Biochemist: The target is single-stranded DNA-binding protein 1 from Streptomyces, possibly one domain of it: MNETMICAVGNVATTPVFRDLANGPSVRFRLAVTARYWDREKNAWTDGHTNFFTVWANRQLATNASGSLAVGDPVVVQGRLKVRTDVREGQSRTSADIDAVAIGHDLARGTAAFRRTARTEASTSPPRPEPNWEVPAGGTPGEPVPEQRPDPVPVG

The starting nanobody, numbered sequentially rather than by an antibody scheme, is: EVQLQASGGGLVQAGGSLRLSCAASGRTSSIYVMAWFRQAPGKEREFVTAINVRSGSTSYTDSVKGRFTISRDNAKNTVYLEMNSLKPEDTAVYYCATMFENIALRYIPDLGDLYWGQGTQVTVSS

Predicted complex (target, then binder):
Amino acid sequence: MNETMICAVGNVATTPVFRDLANGPSVRFRLAVTARYWDREKNAWTDGHTNFFTVWANRQLATNASGSLAVGDPVVVQGRLKVRTDVREGQSRTSADIDAVAIGHDLARGTAAFRRTARTEASTSPPRPEPNWEVPAGGTPGEPVPEQRPDPVPVG
Amino acid sequence: EVQLQASGGGLVQAGGSLRLSCAASGRTSSIYVMAWFRQAPGKEREFVTAINVRSGSTSYTDSVKGRFTISRDNAKNTVYLEMNSLKPEDTAVYYCATMFENIALRYIPDLGDLYWGQGTQVTVSS
């Protein structure tokens, strides 16, 4: 597999466009990624070139992104990069598309309210009792965690 | 397809005023943003102002704030640029451009894929 995987940090530049297609939900928006550099004459961080990407997401990610993202939101997008050049109406255009695998708000730039994707509720009846949680990793339900740390050995 | 026709340029003395028009025709229902750029001789094309024709929001480059006003007439699919208190440094070919996505206007100066119309010459003499 020779896919180009990237992680881009920027801002949602366009209103996400959601479509409920025959093969599932889809969303598209533009991402603006602005380089920042230290300008010695101004003794300050300065904005440089902005790269624009077209971000595509599908299925549950599309639904969640459409419900979560607004223009201006600071985001991190991870996905597969495709670069295309075409001619439309006599004008050459180069586009950088990201087929998104994951999208999240950039918490270096603010806070976000998180809500888990709701499960389809099986019924309104009372839930079955869950098994007791004793083994966080690797074990069968109901067995102790094998990862108990020994007491620290005293230096002596 | 969409076509953009800019008009209203001319020669004016410093301190004077001009009004530019950009009329859109064709598939105008897809337009979200109309913008004005200008290019002085020997310089790169630079952003002047933009309007979201659906919301009415506007943005201006600093050097024209308070002097230039962009407005829209949606019935005519036309935007106008009222240019007042003109200075010799406003001399340029003025181009209108359009964008078919609902984009925050602050990104318009940096976009490389706007659809451009023909320009109109503005000359400000001292």

Where do they meet?

Structural biologist: Every structure and outcome here is computed, so the rankings reflect modelled interfaces rather than measurements. The nanobody lays its CDR3 loop across target strands and neighbouring loops. Binder Glu101 and Asp113 form salt bridges with target Arg30, while binder Asn102 and Ala104 pair backbones with target Thr15 and Ala13. Binder Tyr107, Asp110 and Leu111 gather around target Phe52.

Biochemist: What does I103N+L111M do?

Structural biologist: Ile103 rests on target Thr14, and Leu111 on target Phe52. The variant ranks far worse than the start. It has no reliable pose, so the contacts cannot explain why.

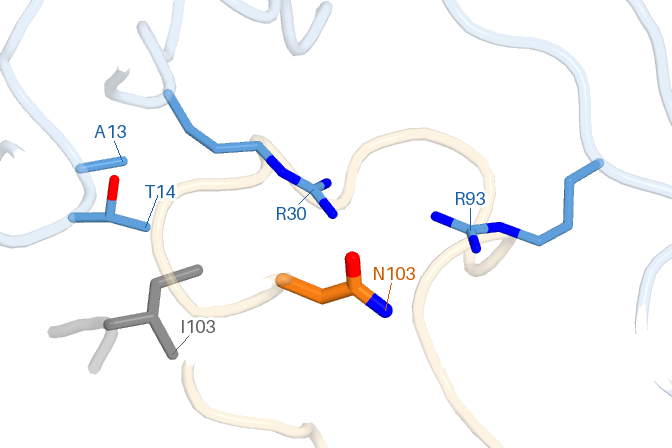
I103N is overlaid on the parent pose near target Ala13, Thr14, Arg30 and Arg93, with the old side chain gray, the new orange and target residues blue. In every panel, a dashed line is a polar contact in that particular model; the text goes by what most predictions agree on, which may be fewer bonds.

Biochemist: And E101R+R106K?

Structural biologist: Glu101 touches target Thr14 and pairs with Arg30, while binder Arg106 grazes target Gly72. This scores far below the parent sequence. Arg101 still touches target Thr14 but loses the salt bridge and sits near target Arg28; Lys106 makes no lasting contact. Charge repulsion probably contributes.

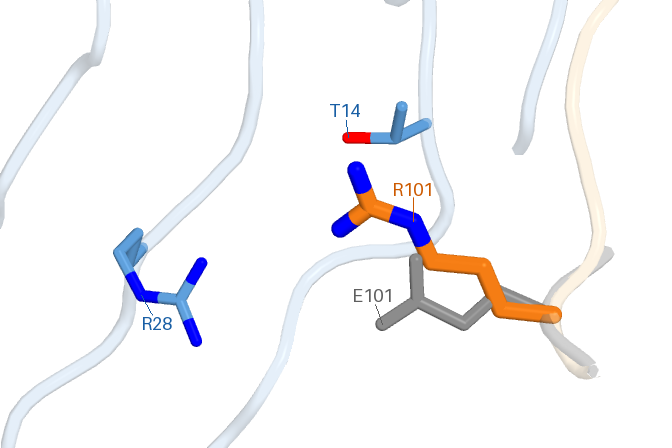
E101R is shown near target Thr14 and Arg28, with the old binder overlaid on the new pose.

Biochemist: What about D110F+G112P?

Structural biologist: Asp110 lies against target Phe52, and Gly112 has no stable contact. The variant is expected to be a stronger binder and becomes the parent sequence. Both Phe110 and Pro112 meet target Phe52. Nonpolar rings plausibly suit it better than a carboxylate, and proline may stiffen the loop, but neither change is isolated.

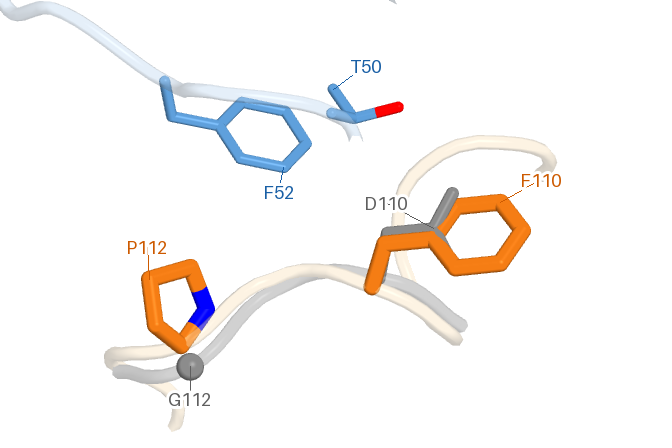
D110F+G112P is shown beside target Thr50 and Phe52.

Biochemist: How does D113L+L114V fare?

Structural biologist: Asp113 bridges to target Arg30 and has a backbone hydrogen bond with Arg93; Leu114 brushes target Gln91. The variant ranks far worse. Its placement is uncertain, though leucine cannot supply that salt bridge.

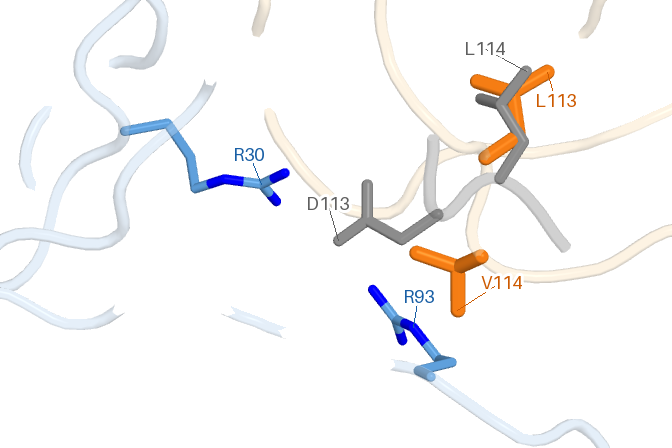
D113L+L114V is overlaid on the parent pose near target Arg30 and Arg93.

Biochemist: And N102D+L111M?

Structural biologist: Asn102 lies against target Thr15, hydrogen bonding through backbone and side chain, and Leu111 touches target Phe52. This scores above the parent sequence, and both changes carry forward. The new residues keep the same contacts, leaving the gain unexplained. Tolerance of Met111 here suggests that I103N was the earlier problem, although the background differs.

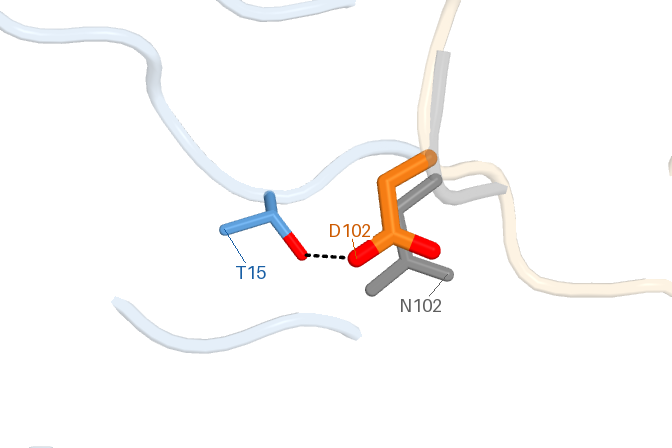
N102D is shown beside target Thr15.

Biochemist: What happens with D113Q+Y115W?

Structural biologist: Asp113 pairs with target Arg30, and Tyr115 leans on target Glu89. A far weaker binder is expected. No dependable pose emerges; the lost charge, the larger ring or both could be responsible.

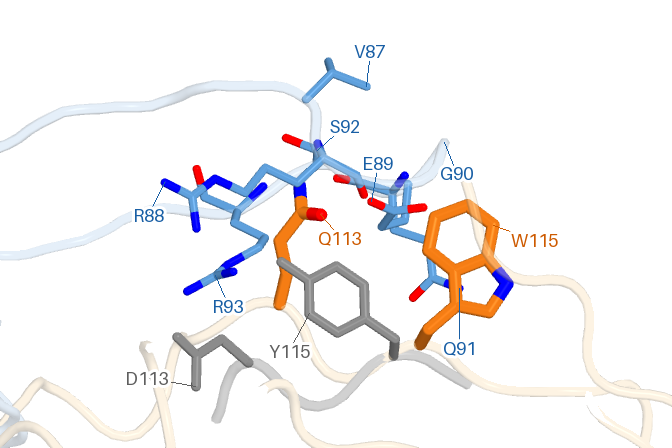
D113Q+Y115W is overlaid on the parent pose beside target residues Val87 through Arg93.

Biochemist: And I103F+D113G?

Structural biologist: Ile103 touches target Ala13 and Thr14, and Asp113 bridges to target Arg30. This ranks far worse. Phe103 additionally reaches target Arg30 and Phe52, but Gly113 offers only a backbone hydrogen bond to target Arg93, and Asp102 loses its hold on target Thr15. The bulky ring may displace a loop already deprived of a salt bridge.

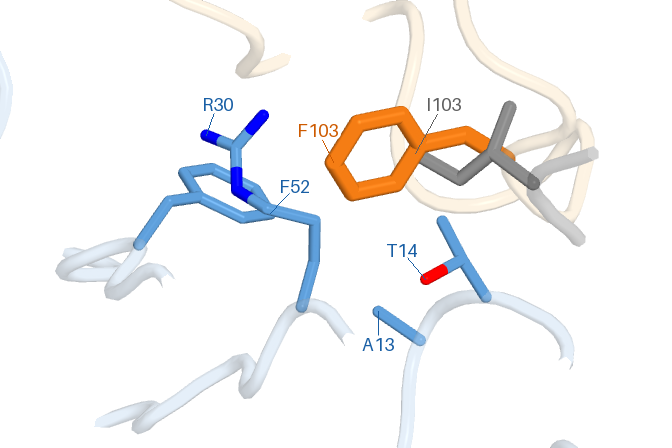
I103F is shown among target Ala13, Thr14, Arg30 and Phe52.

Biochemist: What about Y107I+P112Y?

Structural biologist: Tyr107 spans target Ala13, Ala32 and Phe52, and binder Pro112 also meets that phenylalanine. The variant scores far below the parent sequence. It cannot be placed reliably, so disrupted packing there is only a guess.

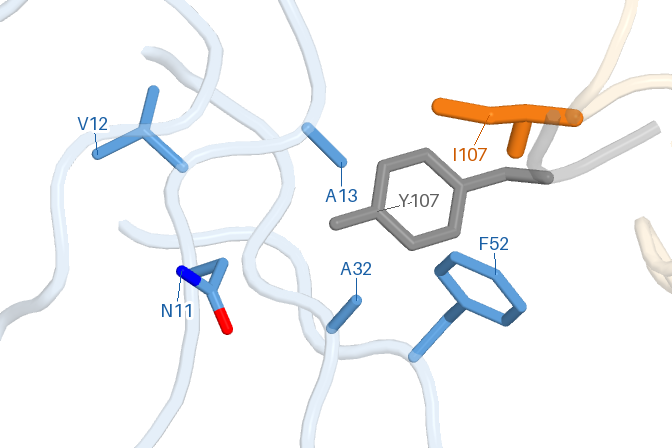
Y107I is shown near target Asn11, Ala13, Ala32 and Phe52.

Biochemist: And P109K+M111V?

Structural biologist: Pro109 has no consistent contact, while Met111 rests on target Phe52. The variant ranks better and becomes the parent sequence. Val111 keeps that contact, and Lys109 finds no regular partner. Binder Glu101 now reaches target Arg28 and Phe110 reaches target Thr50, while Tyr107 leaves target Phe52. Either change might let the loop settle differently.

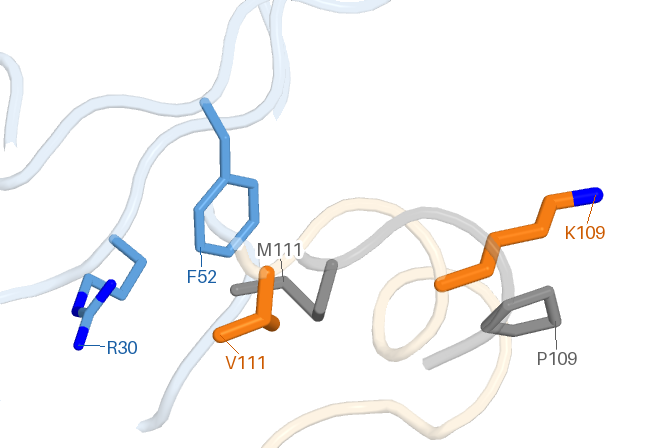
P109K+M111V is shown with target Arg30 and Phe52.

Biochemist: How does Y107N+Y115K compare?

Structural biologist: Tyr107 covers target Ala13 and Ala32, and Tyr115 lies against target Glu89 and Arg93. This is expected to be a far weaker binder. Asn107 retains only target Ala13, Lys115 has no stable contact, and binder Glu101 and Asp113 lose some contacts too. The rings may help seat the whole loop.

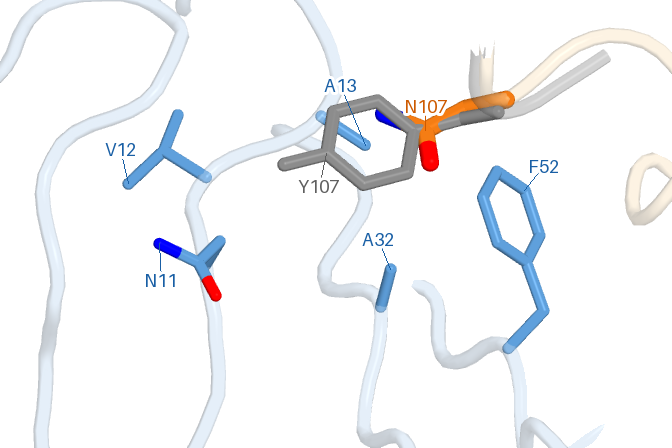
Y107N is shown near target Asn11, Ala13, Ala32 and Phe52.

Biochemist: And F110T+L114W?

Structural biologist: Phe110 sits on target Thr50 and Phe52, and Leu114 has a backbone hydrogen bond to target Arg93. The variant ranks worse. Thr110 keeps only target Thr50, while Trp114 merely skims target Gln91 and Arg93. New contacts elsewhere apparently do not make up for the lost ring packing and hydrogen bond.

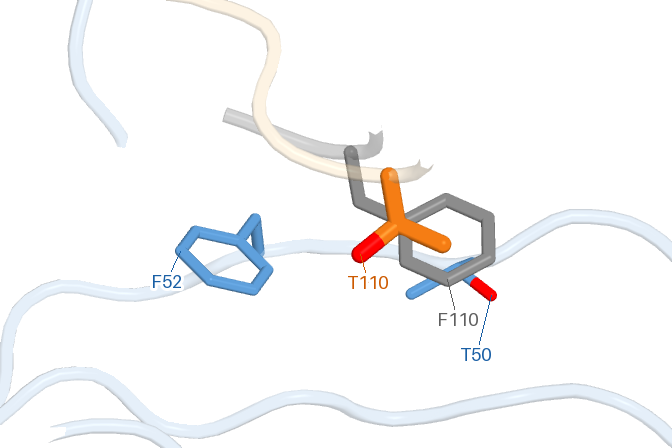
F110T is shown beside target Thr50 and Phe52.

Biochemist: What does I103L+L114E do?

Structural biologist: Ile103 contacts target Thr14, and Leu114 bonds to target Arg93. This scores far below the parent sequence. Leu103 touches target Ala13 and Thr14, but Glu114 has no lasting contact, the pose shifts, and Asp113 loses its bridge to target Arg30. Either change could drive the shift.

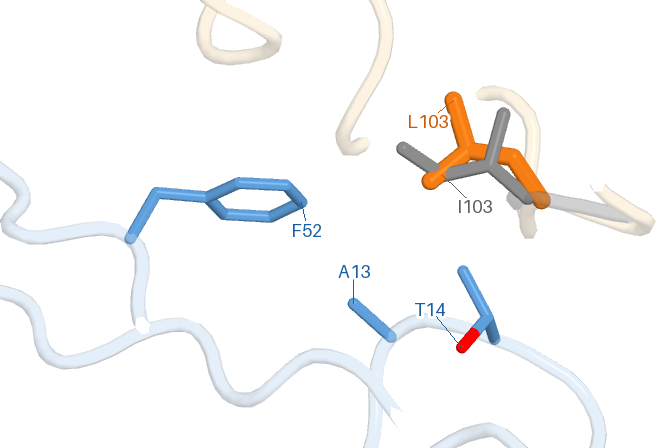
I103L is shown near target Ala13, Thr14 and Phe52.

Biochemist: And R27K+D102M?

Structural biologist: Binder Arg27, in CDR1, has no regular target partner; Asp102 hydrogen bonds with target Thr15. A weaker binder is expected. Lys27 likewise finds no partner. Met102 preserves backbone pairing and packing but loses the side-chain hydrogen bond, a plausible cost, and Asp113 loses its backbone bond to target Arg93.

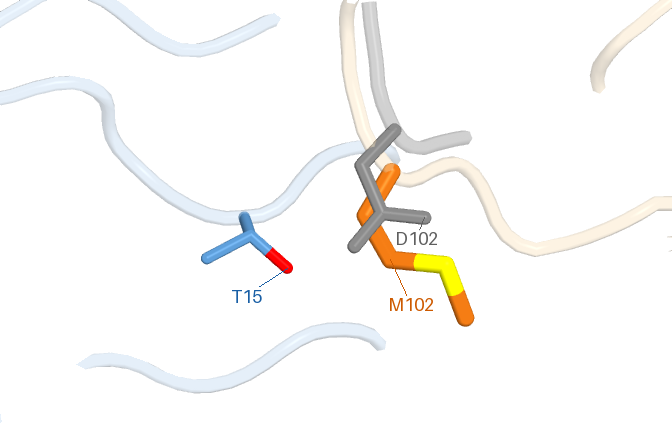
D102M is shown beside target Thr15.

Biochemist: What about E101W+F110P?

Structural biologist: Glu101 forms salt bridges with target Arg28 and Arg30, and Phe110 covers target Thr50 and Phe52. The variant ranks far worse. There is no trustworthy pose, but losing either the charge pairing or the aromatic packing could matter.

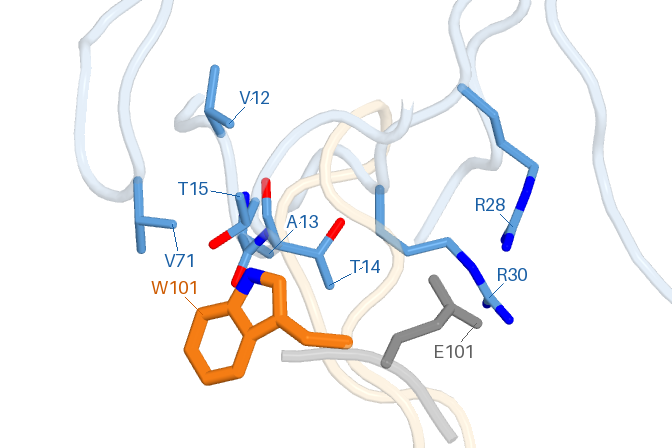
E101W is overlaid on the parent pose near target Thr14, Arg28 and Arg30.

Biochemist: And D113E+L114T?

Structural biologist: Asp113 pairs with target Arg30, and both old residues make backbone hydrogen bonds to target Arg93. This scores far below the parent sequence. Thr114 keeps its bond, but Glu113 loses the bridge and only grazes target Arg93; binder Trp116 also loses its bond to target Gln91. Side-chain length probably matters at 113, as well as charge.

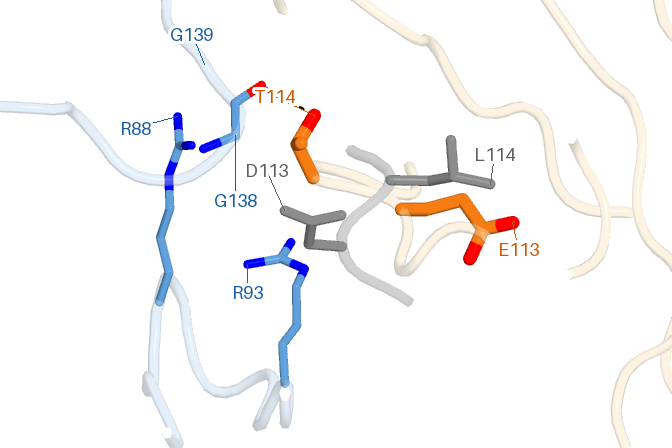
D113E+L114T is shown near target Arg88 and Arg93, with the old binder overlaid on the new pose.

Biochemist: How does F110L+Y115L fare?

Structural biologist: Phe110 meets target Thr50 and Phe52, and Tyr115 meets target Glu89 and Arg93. It ranks worse. Leu110 keeps both partners, while Leu115 trades target Arg93 for Gln91. Flat rings may cover these surfaces better.

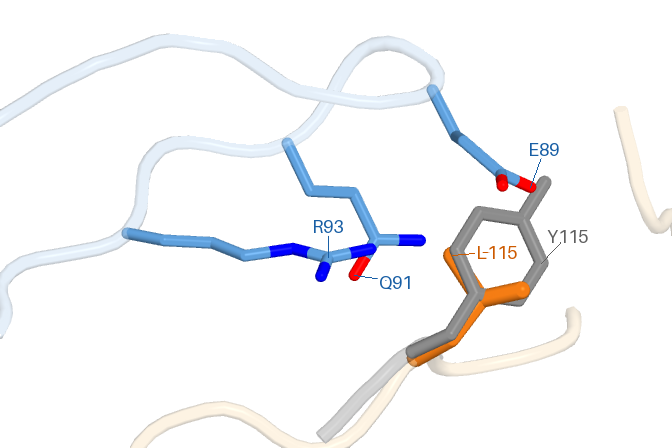
Y115L is shown near target Glu89, Gln91 and Arg93.

Biochemist: And I103G+R106Y?

Structural biologist: Ile103 rests on target Thr14, and Arg106 brushes target Gly72. The variant is expected to be a far weaker binder. Both new residues make only glancing contacts, and Asp102 loses its packing and side-chain bond with target Thr15. Glycine may leave this stretch too loose.

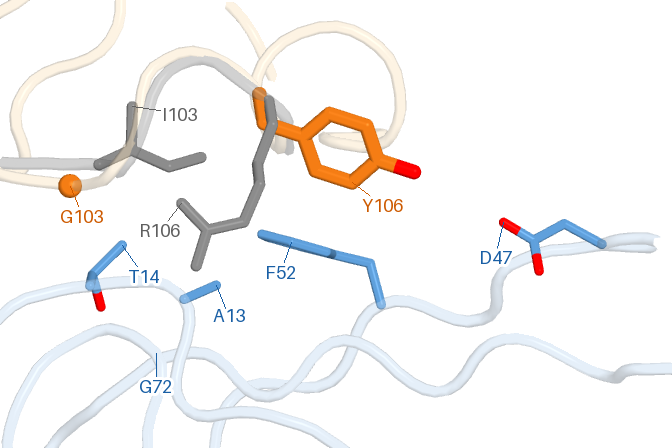
I103G+R106Y is shown with target Ala13, Thr14, Asp47, Phe52 and Gly72.

Biochemist: Which design ranks best overall?

Structural biologist: N102D+P109K+D110F+L111V+G112P ranks far better than the start and has a confidently predicted interface. Its sequence is: EVQLQASGGGLVQAGGSLRLSCAASGRTSSIYVMAWFRQAPGKEREFVTAINVRSGSTSYTDSVKGRFTISRDNAKNTVYLEMNSLKPEDTAVYYCATMFEDIALRYIKFVPDLYWGQGTQVTVSS

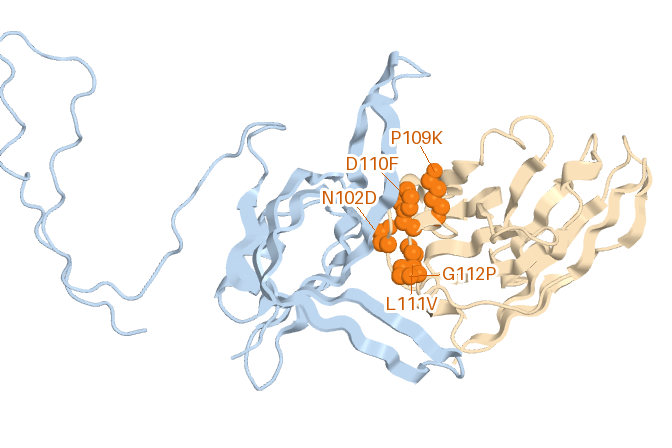
The final complex shows the target in pale blue and the binder in pale orange, with side chains that differ from the start as orange spheres.

Biochemist: What does this target want from a binder?

Structural biologist: The predictions favor acids facing its arginines: Glu101 for target Arg28 and Arg30, and the short Asp113 for target Arg30. They favor nonpolar packing on target Phe52 from binder Phe110, Val111 and Pro112. Along target Ala13 to Thr15, they favor backbone pairing by binder Asp102 and Ala104, a small hydrogen-bonding side chain at 102, and isoleucine at 103. Binder Tyr107 covers target Ala13 and Ala32, Tyr115 covers target Glu89 and Arg93, and backbone bonds from binder 113, 114 and 116 hold target Arg93 and Gln91.

They argue against removing either salt-bridging acid, lengthening Asp113, reshaping Ile103, or giving up the rings at 107, 110 and 115. Because the changes come in pairs, each single-position preference remains an inference.